# Mutating a minibinder against a nuclear transport factor 2 family protein

The starting design was a helical, 94-residue minibinder whose third and fourth helices lay against a nuclear transport factor 2 family protein from Nocardiaceae.

Target sequence: MIGGDDWSEVQHLQAQFGRALDTGDFEALREIFTADVEYTSGGSTKSGIDALVASFIGRASAPRTTRHLPGPPVVVAHTGDAIDTVLTCVAWAAHSEPVAQAAEVYMVADFHDTYRRTPEGWRISARRIVPVLRNAALAPRPVGAPT

Starting binder: MEELYEKLKKFYEENQDYIDEKLKEYAKENGLKLTKDGEVIIDDYDDLYNVFSDIVRKLGDSPEDMVELYKLVYKLLEENYEKILEKLIEIVKQ

The predicted pose of the binder on its target:
């Protein structure tokens, strides 16, 4: 049973994550994740916040507009210092500037997250992303990406 | 050709056993299967990029270098795509 303040903080972190990606403010991820975060997607893990931030910067492309809509987390386990959750996140994308026409769902994925209590508050220490639905045509297309 | 790209290429060329292990993990995690024609389909190129992005973690000396290396992984993947598909076919066949 997590307290109401902890619940609110967990949900705010998820909203901040979506906002960081959607505005391209990838340095804001340093206030969302722990320094030693383990971030797993597609069979690959980024270890540490520097690698995670660098990977988002490196993948970014323009023109591209996204909105990440995280659902409420389900708490699956907790201690005083750790919370494990699962949520579903829906990401919409278009390869155009806003206001983007013909935006489509790019990905629906389950986030398996672990939070750790730090002196600055809760932070995400581990994330494993399990795709459920995806449209590869809407993935980021950095310079040098295959056409 | 960038100095970082040559470093990335050299790692890829010299560490094929590591690449093979990562491709096996990718095939398993994504449930890759052969088509009727004996081929594999990569429906999200970004997923395959993630396999190659693990190389960046081993090579990056600074956050700035890691950013550039993450961008250059796409170039490496494109240059080697046919060989990578051949490896994946062999992996799925066992």
């Amino acid at each position: 049973m997590i307290g109401g303040d902890d619940w609110s903080e967990v949900q705010h972190l998820q909203a901040q994550f979506g906002r960081a990606l959607d505005t391209g403010d990838f340095e804001a991820l340093r206030e969302i994740f722990t320094a030693d975060v383990e971030y797993t997607s597609g069979g690959s893990t980024k270890s540490g916040i520097d690698a995670l931030v660098a990977s988002f910067i490196g993948r970014a492309s323009a023109p591209r507009t996204t909105r990440h809509l995280p659902g409420p987390p389900v708490v699956v386990a907790h201690t005083g210092d750790a919370i494990d959750t699962v949520l579903t996140c829906v990401a919409w994308a278009a390869h155009s500037e806003p206001v983007a026409q013909a935006a489509e769902v790019y990905m629906v994925a389950d986030f398996h997250d672990t939070y750790r209590r730090t002196p600055e508050g809760w932070r995400i220490s581990a994330r494993r992303i399990v795709p459920v639905l995806r449209n590869a045509a809407l993935a980021p297309r950095p310079v040098g990406a295959p056409t | 050709m960038e100095e970082l790209y040559e470093k990335l290429k050299k790692f890829y060329e010299e560490n094929q056993d590591y690449i093979d292990e990562k491709l096996k993990e990718y095939a398993k995690e994504n449930g890759l299967k052969l088509t009727k024609d004996g081929e594999v389909i990569i429906d999200d190129y970004d997923d395959l990029y993630n396999v190659f992005s693990d190389i960046v973690r081993k090579l990056g000396d600074s956050p700035e270098d890691m950013v550039e290396l993450y961008k250059l992984v796409y170039k490496l993947l494109e240059e080697n795509y046919e060989k990578i598909l051949e490896k994946l076919i062999e992996i799925v066949k066992q």

Binder D44, D46 and D47 formed salt bridges with target R59 or R134. Further along helix 3, N50, D54 and R57 hydrogen-bonded to the target strand spanning S44 to S47, while helix 4 covered the target helix around A54. All structures and outcomes here came from a structural model, so they are plausible predictions that no experiment has checked.

## M66S, V67A and Y70A

Combining M66S, V67A and Y70A gave a poorer predicted binder, so the starting design remained the current lead. The original helix 4 side chains had covered target K46, D50, A51, A54, S55 and I57. Shrinking them probably sacrificed buried surface, though the variant could not be placed reliably.

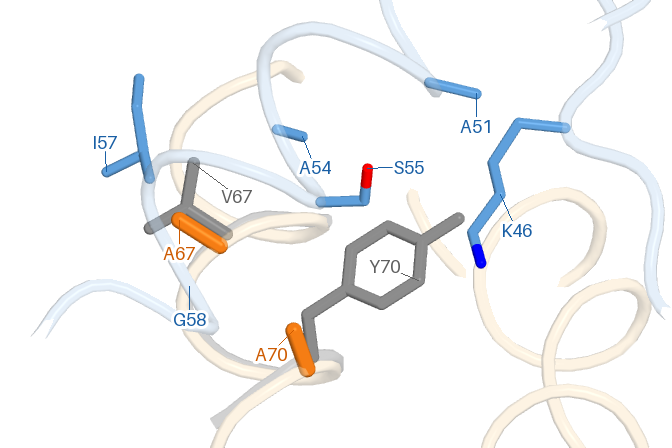
Y70A and V67A overlaid on the earlier pose near target K46, A54 and I57, with old side chains gray, new ones orange and target residues blue. These views use one predicted model apiece and draw its polar contacts as dashes; the text counts only contacts that most of the models share.

## D43Y, Y70Q and K71H

The variant with D43Y, Y70Q and K71H was inferior by the score and was dropped. Binder D43, in a loop, had only grazed target A136, whereas Y70 and K71 had rested on the target helix. Lost aromatic packing may have mattered, but no dependable pose emerged.

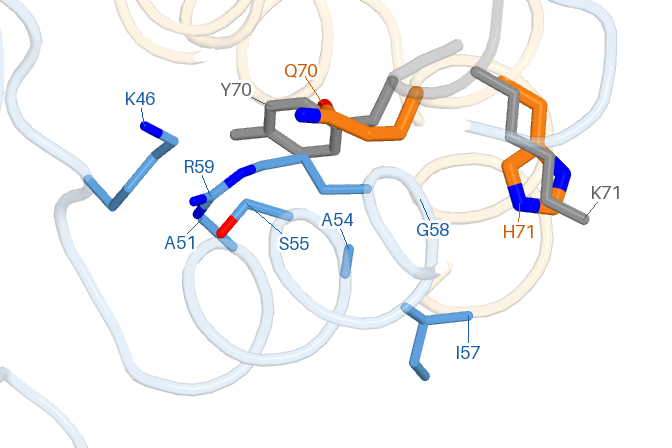
Y70Q and K71H beside target K46, A54, S55 and G58.

## E29N, P63Y and E82D

With E29N, P63Y and E82D, the modelled interaction got stronger, and this variant became the current lead. In helix 4, proline had scarcely reached target D50 and A54. Tyrosine packed against both and against target V53, and hydrogen-bonded to target E27. That suggests a useful foothold, although P63Y was never isolated. Binder position 29 still only brushed target G43, and position 82 made no lasting contact.

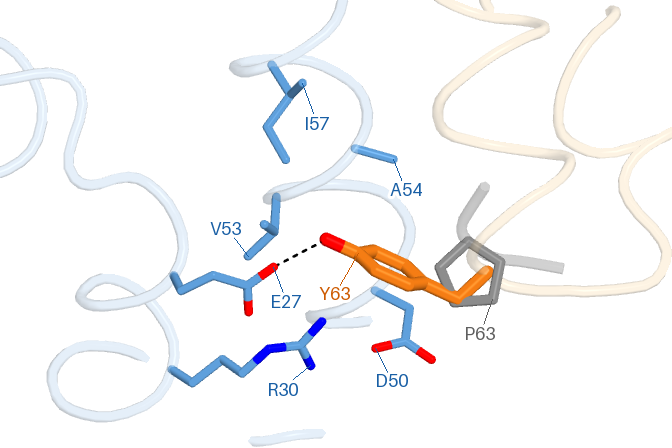
P63Y among target E27, D50, V53 and A54.

## N50K

N50K alone produced a far better predicted binder and was carried forward. This helix 3 position kept its backbone hydrogen bond to target S44, traded a hydrogen bond with target K46 for one with S41, and now packed against target R59. Binder D46 also gained a salt bridge to target R134. Lysine's reach apparently outweighed its closeness to the positive target R59 and R134.

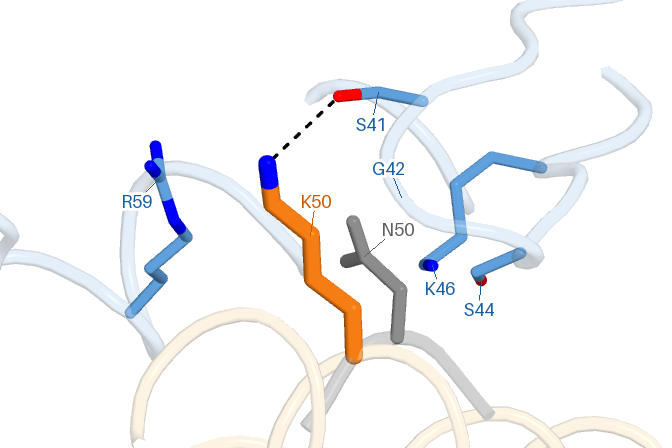
N50K near target S41, S44, K46 and R59.

## D46N

D46N made the modelled interaction much weaker and was rejected. The helix 3 aspartate had bridged target R59 and R134, and without it the binder had no trustworthy placement. Asparagine is similar in size but neutral, which points to the negative charge as the important feature.

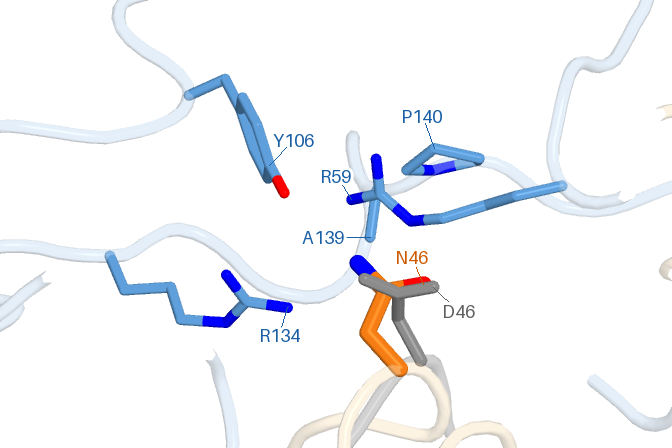
D46N superimposed on the earlier pose, with target R59, R134 and A139.

## Y45R, D47Y and E78M

Together, Y45R, D47Y and E78M were far inferior by the score and were discarded. Binder Y45 and E78 had touched the target loop from G144 to P146, and D47 had paired with target R134. The new pose was uncertain, but removing acids and adding arginine plausibly suited this positive patch badly.

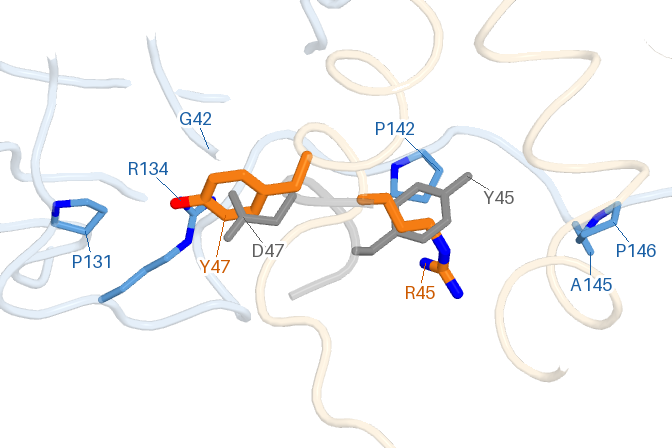
D47Y and Y45R with target R134, A145 and P146.

## D54S and Y63V

A much poorer predicted binder resulted from D54S and Y63V, and neither was kept. Serine lost the aspartate's hydrogen bond to target S44. Valine still touched target D50 but no longer reached E27, V53 or A54. Both shorter side chains gave up contacts, so either could have been responsible.

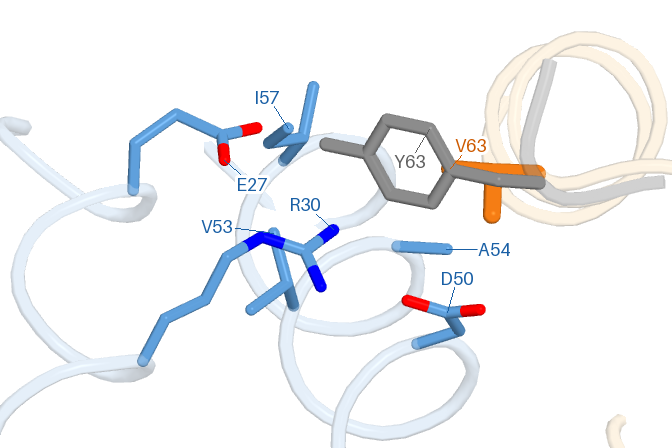
Y63V facing target E27, D50, V53 and A54.

## V51R, M66K and Y74I

V51R, M66K and Y74I greatly weakened the modelled interaction, leaving the current lead in place. Binder V51 had been peripheral, but M66 had packed against target D50 and A51, and Y74 against target R59 and P142. Extra positive charge or lost packing could explain the result; the new contacts could not be assigned.

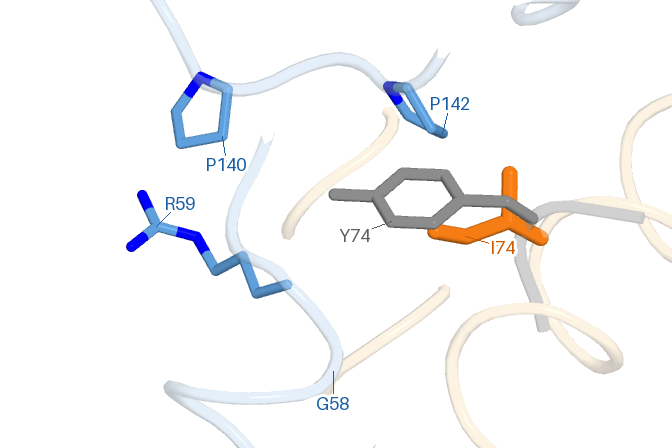
Y74I laid onto the earlier pose beside target R59 and P142.

## Y45D

Y45D left the score essentially unchanged and was not adopted. Packing against target A145 and P146 disappeared, as did the bridge from binder D46 to target R134, while binder D47 gained contact with target G42. The ring at this end of helix 3 therefore seemed dispensable.

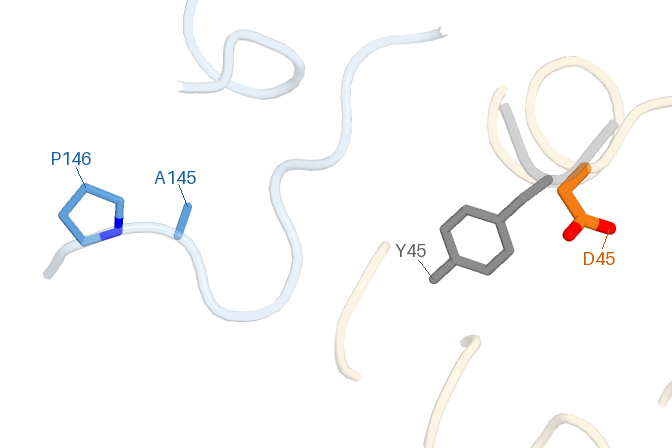
Y45D next to target A145 and P146.

## D44N and K50E

The pairing of D44N and K50E was level with the current lead by the score and did not replace it. Binder N44 held target R134 through a hydrogen bond instead of a salt bridge, while E50 formed salt bridges with target K46 and R59. Binder D46 lost its bridge to target R134, so gains and losses may have cancelled.

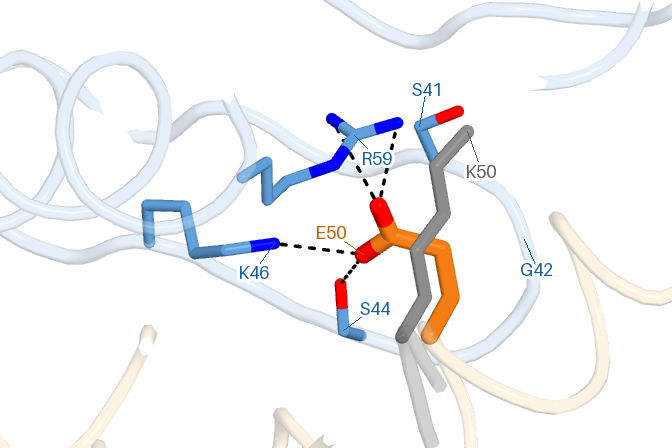
K50E with target G42, S44, K46 and R59.

## Y45F, Y49R and Y63F

Y45F, Y49R and Y63F yielded a far poorer predicted binder and were set aside. Binder F63 still packed but, lacking a hydroxyl, lost the bond to target E27. Binder R49 brought positive charge against target R59, and F45 had no stable contact. Hydrogen bonds to target S44 and K46 vanished too, leaving several possible causes.

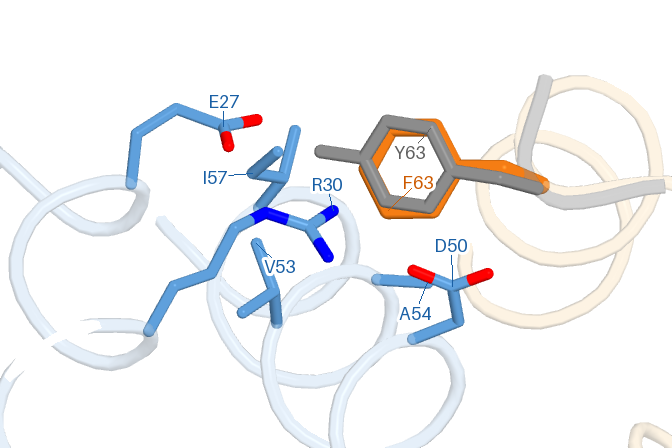
Y63F near target E27, D50, V53, A54 and I57.

## R57L, E78P and Y81R

After R57L, E78P and Y81R, the modelled interaction was much weaker, and the variant was dropped. No reliable pose was found. Leucine's side chain could not replace arginine's hydrogen bond to the backbone of target T45, and proline may have distorted helix 4, where E78 and Y81 had touched target G144 and P146.

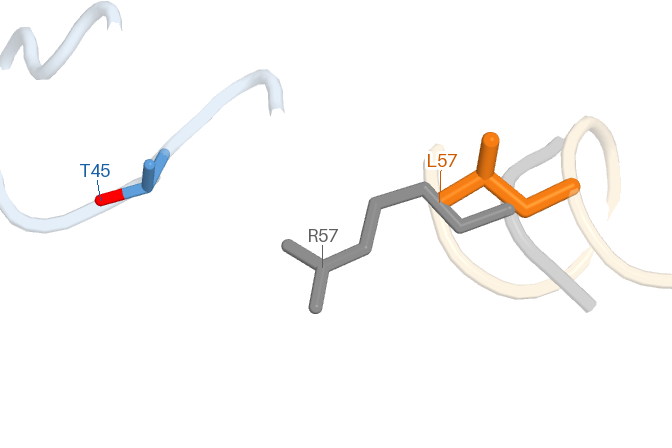
R57L beside target T45.

## Y63I and Y74N

Y63I with Y74N proved far inferior by the score, so both tyrosines stayed. These helix 4 residues had combined packing with hydrogen bonds, to target E27 and the backbone of target R59 respectively. Smaller replacements probably could not do both jobs, though their placement was unresolved.

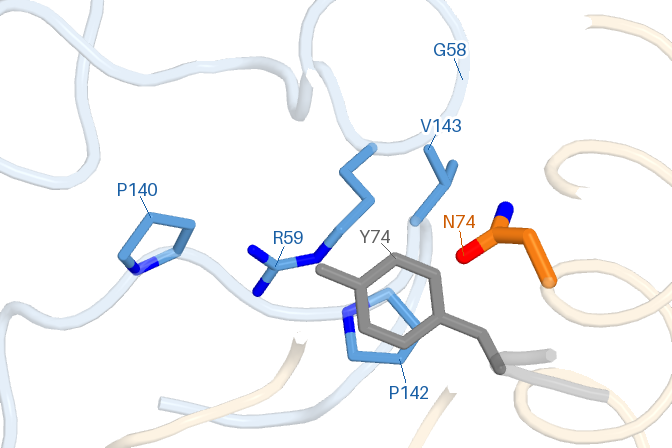
Y74N with target R59, P140 and P142.

## K50E

On its own, K50E gave an equally good predicted binder, within a small margin, and lysine was retained. Glutamate bridged target K46 and R59, but among other shifts, binder D46 lost its bridge to target R134 and binder S53 its bond to target K46. Since opposite charges fared alike, side-chain length may have mattered more than the sign of the charge.

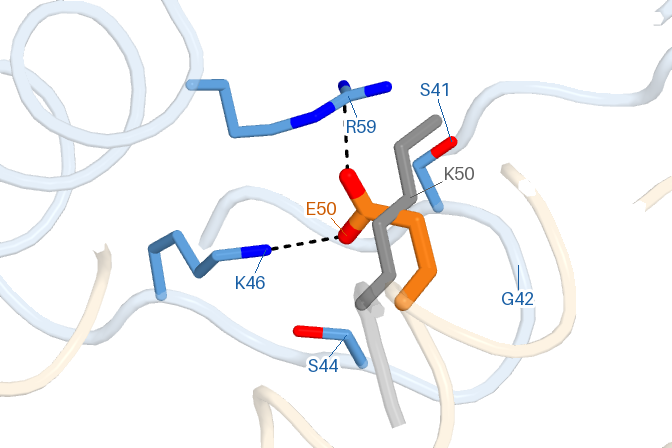
K50E among target S41, S44, K46 and R59.

## D54N and V67W

The modelled interaction weakened sharply with D54N and V67W, and neither was carried forward. Binder D54 had bonded to target S44, and V67 had fitted against target A54 and I57. Tryptophan may have crowded the facing helices, but without a credible pose this could not be separated from the loss of charge.

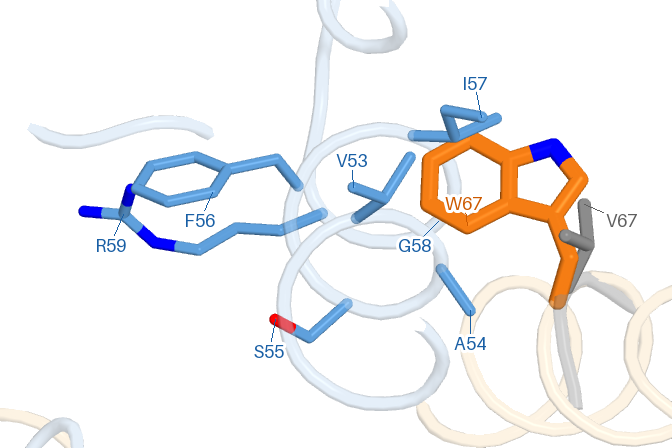
V67W overlaid on the earlier pose against target A54, I57 and G58.

## F11Y and R57Q

The variant carrying F11Y and R57Q was superior by the score and became the current lead. Arginine had bonded to the backbone of target T45. Glutamine reached the backbones of target T45 and S47 and packed against target K46 and A51. Binder K22 and D54 also gained bonds to the target backbone. A neutral amide plausibly suited this strand, although Y11, away from the interface in helix 1, may have contributed indirectly.

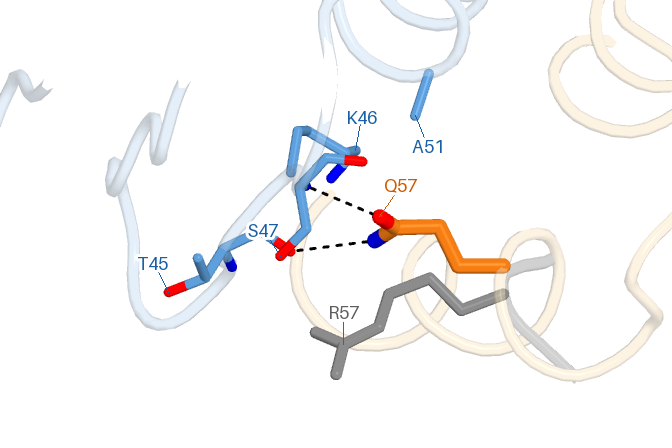
R57Q alongside target T45, K46, S47 and A51.

## D43V and Y74F

D43V and Y74F made a poorer predicted binder and were not kept. Binder V43 had no persistent contact. Phenylalanine packed against target R59 and P140 to P142 but lost tyrosine's hydrogen bond to the R59 backbone, and binder K22 lost its bond to target G43. Broader packing apparently did not compensate.

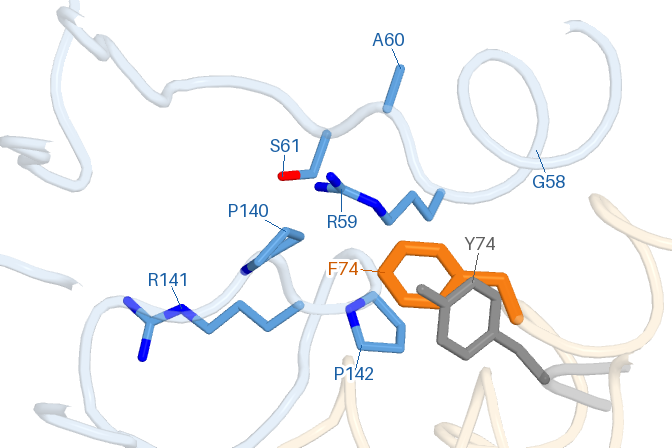
Y74F beside target R59, P140, R141 and P142.

## The final design

The best design carried F11Y, E29N, N50K, R57Q, P63Y and E82D, and was a far better predicted binder than the start.

Final sequence: MEELYEKLKKYYEENQDYIDEKLKEYAKNNGLKLTKDGEVIIDDYDDLYKVFSDIVQKLGDSYEDMVELYKLVYKLLEENYDKILEKLIEIVKQ

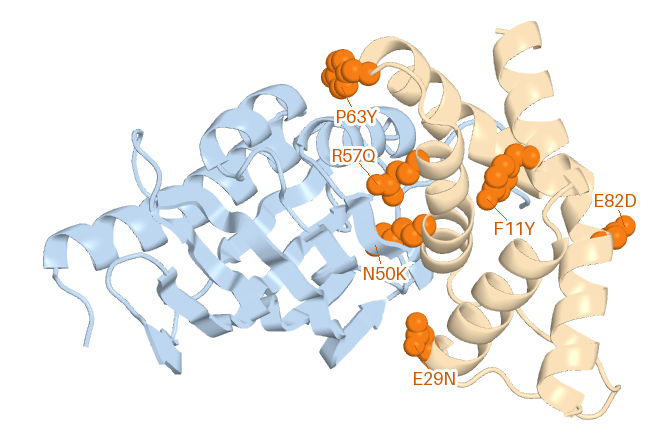
The final complex, with the target pale blue, the binder pale orange and side chains that differ from the start as orange spheres.

## What this target wants from a binder

The predictions favored acidic residues facing target R59 and R134, most clearly binder D46 and probably D47. Along the target strand, they favored a long side chain of either charge at binder position 50, with hydrogen-bonding D54 and Q57. Over the target helix, the preferred binder had tyrosines at 63 and 74, able both to pack and to hydrogen-bond, with M66, V67 and Y70 packing between them. Binder position 45 could lose its ring at little cost.

The predictions argued against neutralizing binder D46. Less certainly, because those mutations came in groups, they also disfavored shrinking the helix 4 contact residues, removing the hydroxyls at 63 and 74, putting a bulky ring at 67 or proline within helix 4, and adding arginine near the target's own arginines.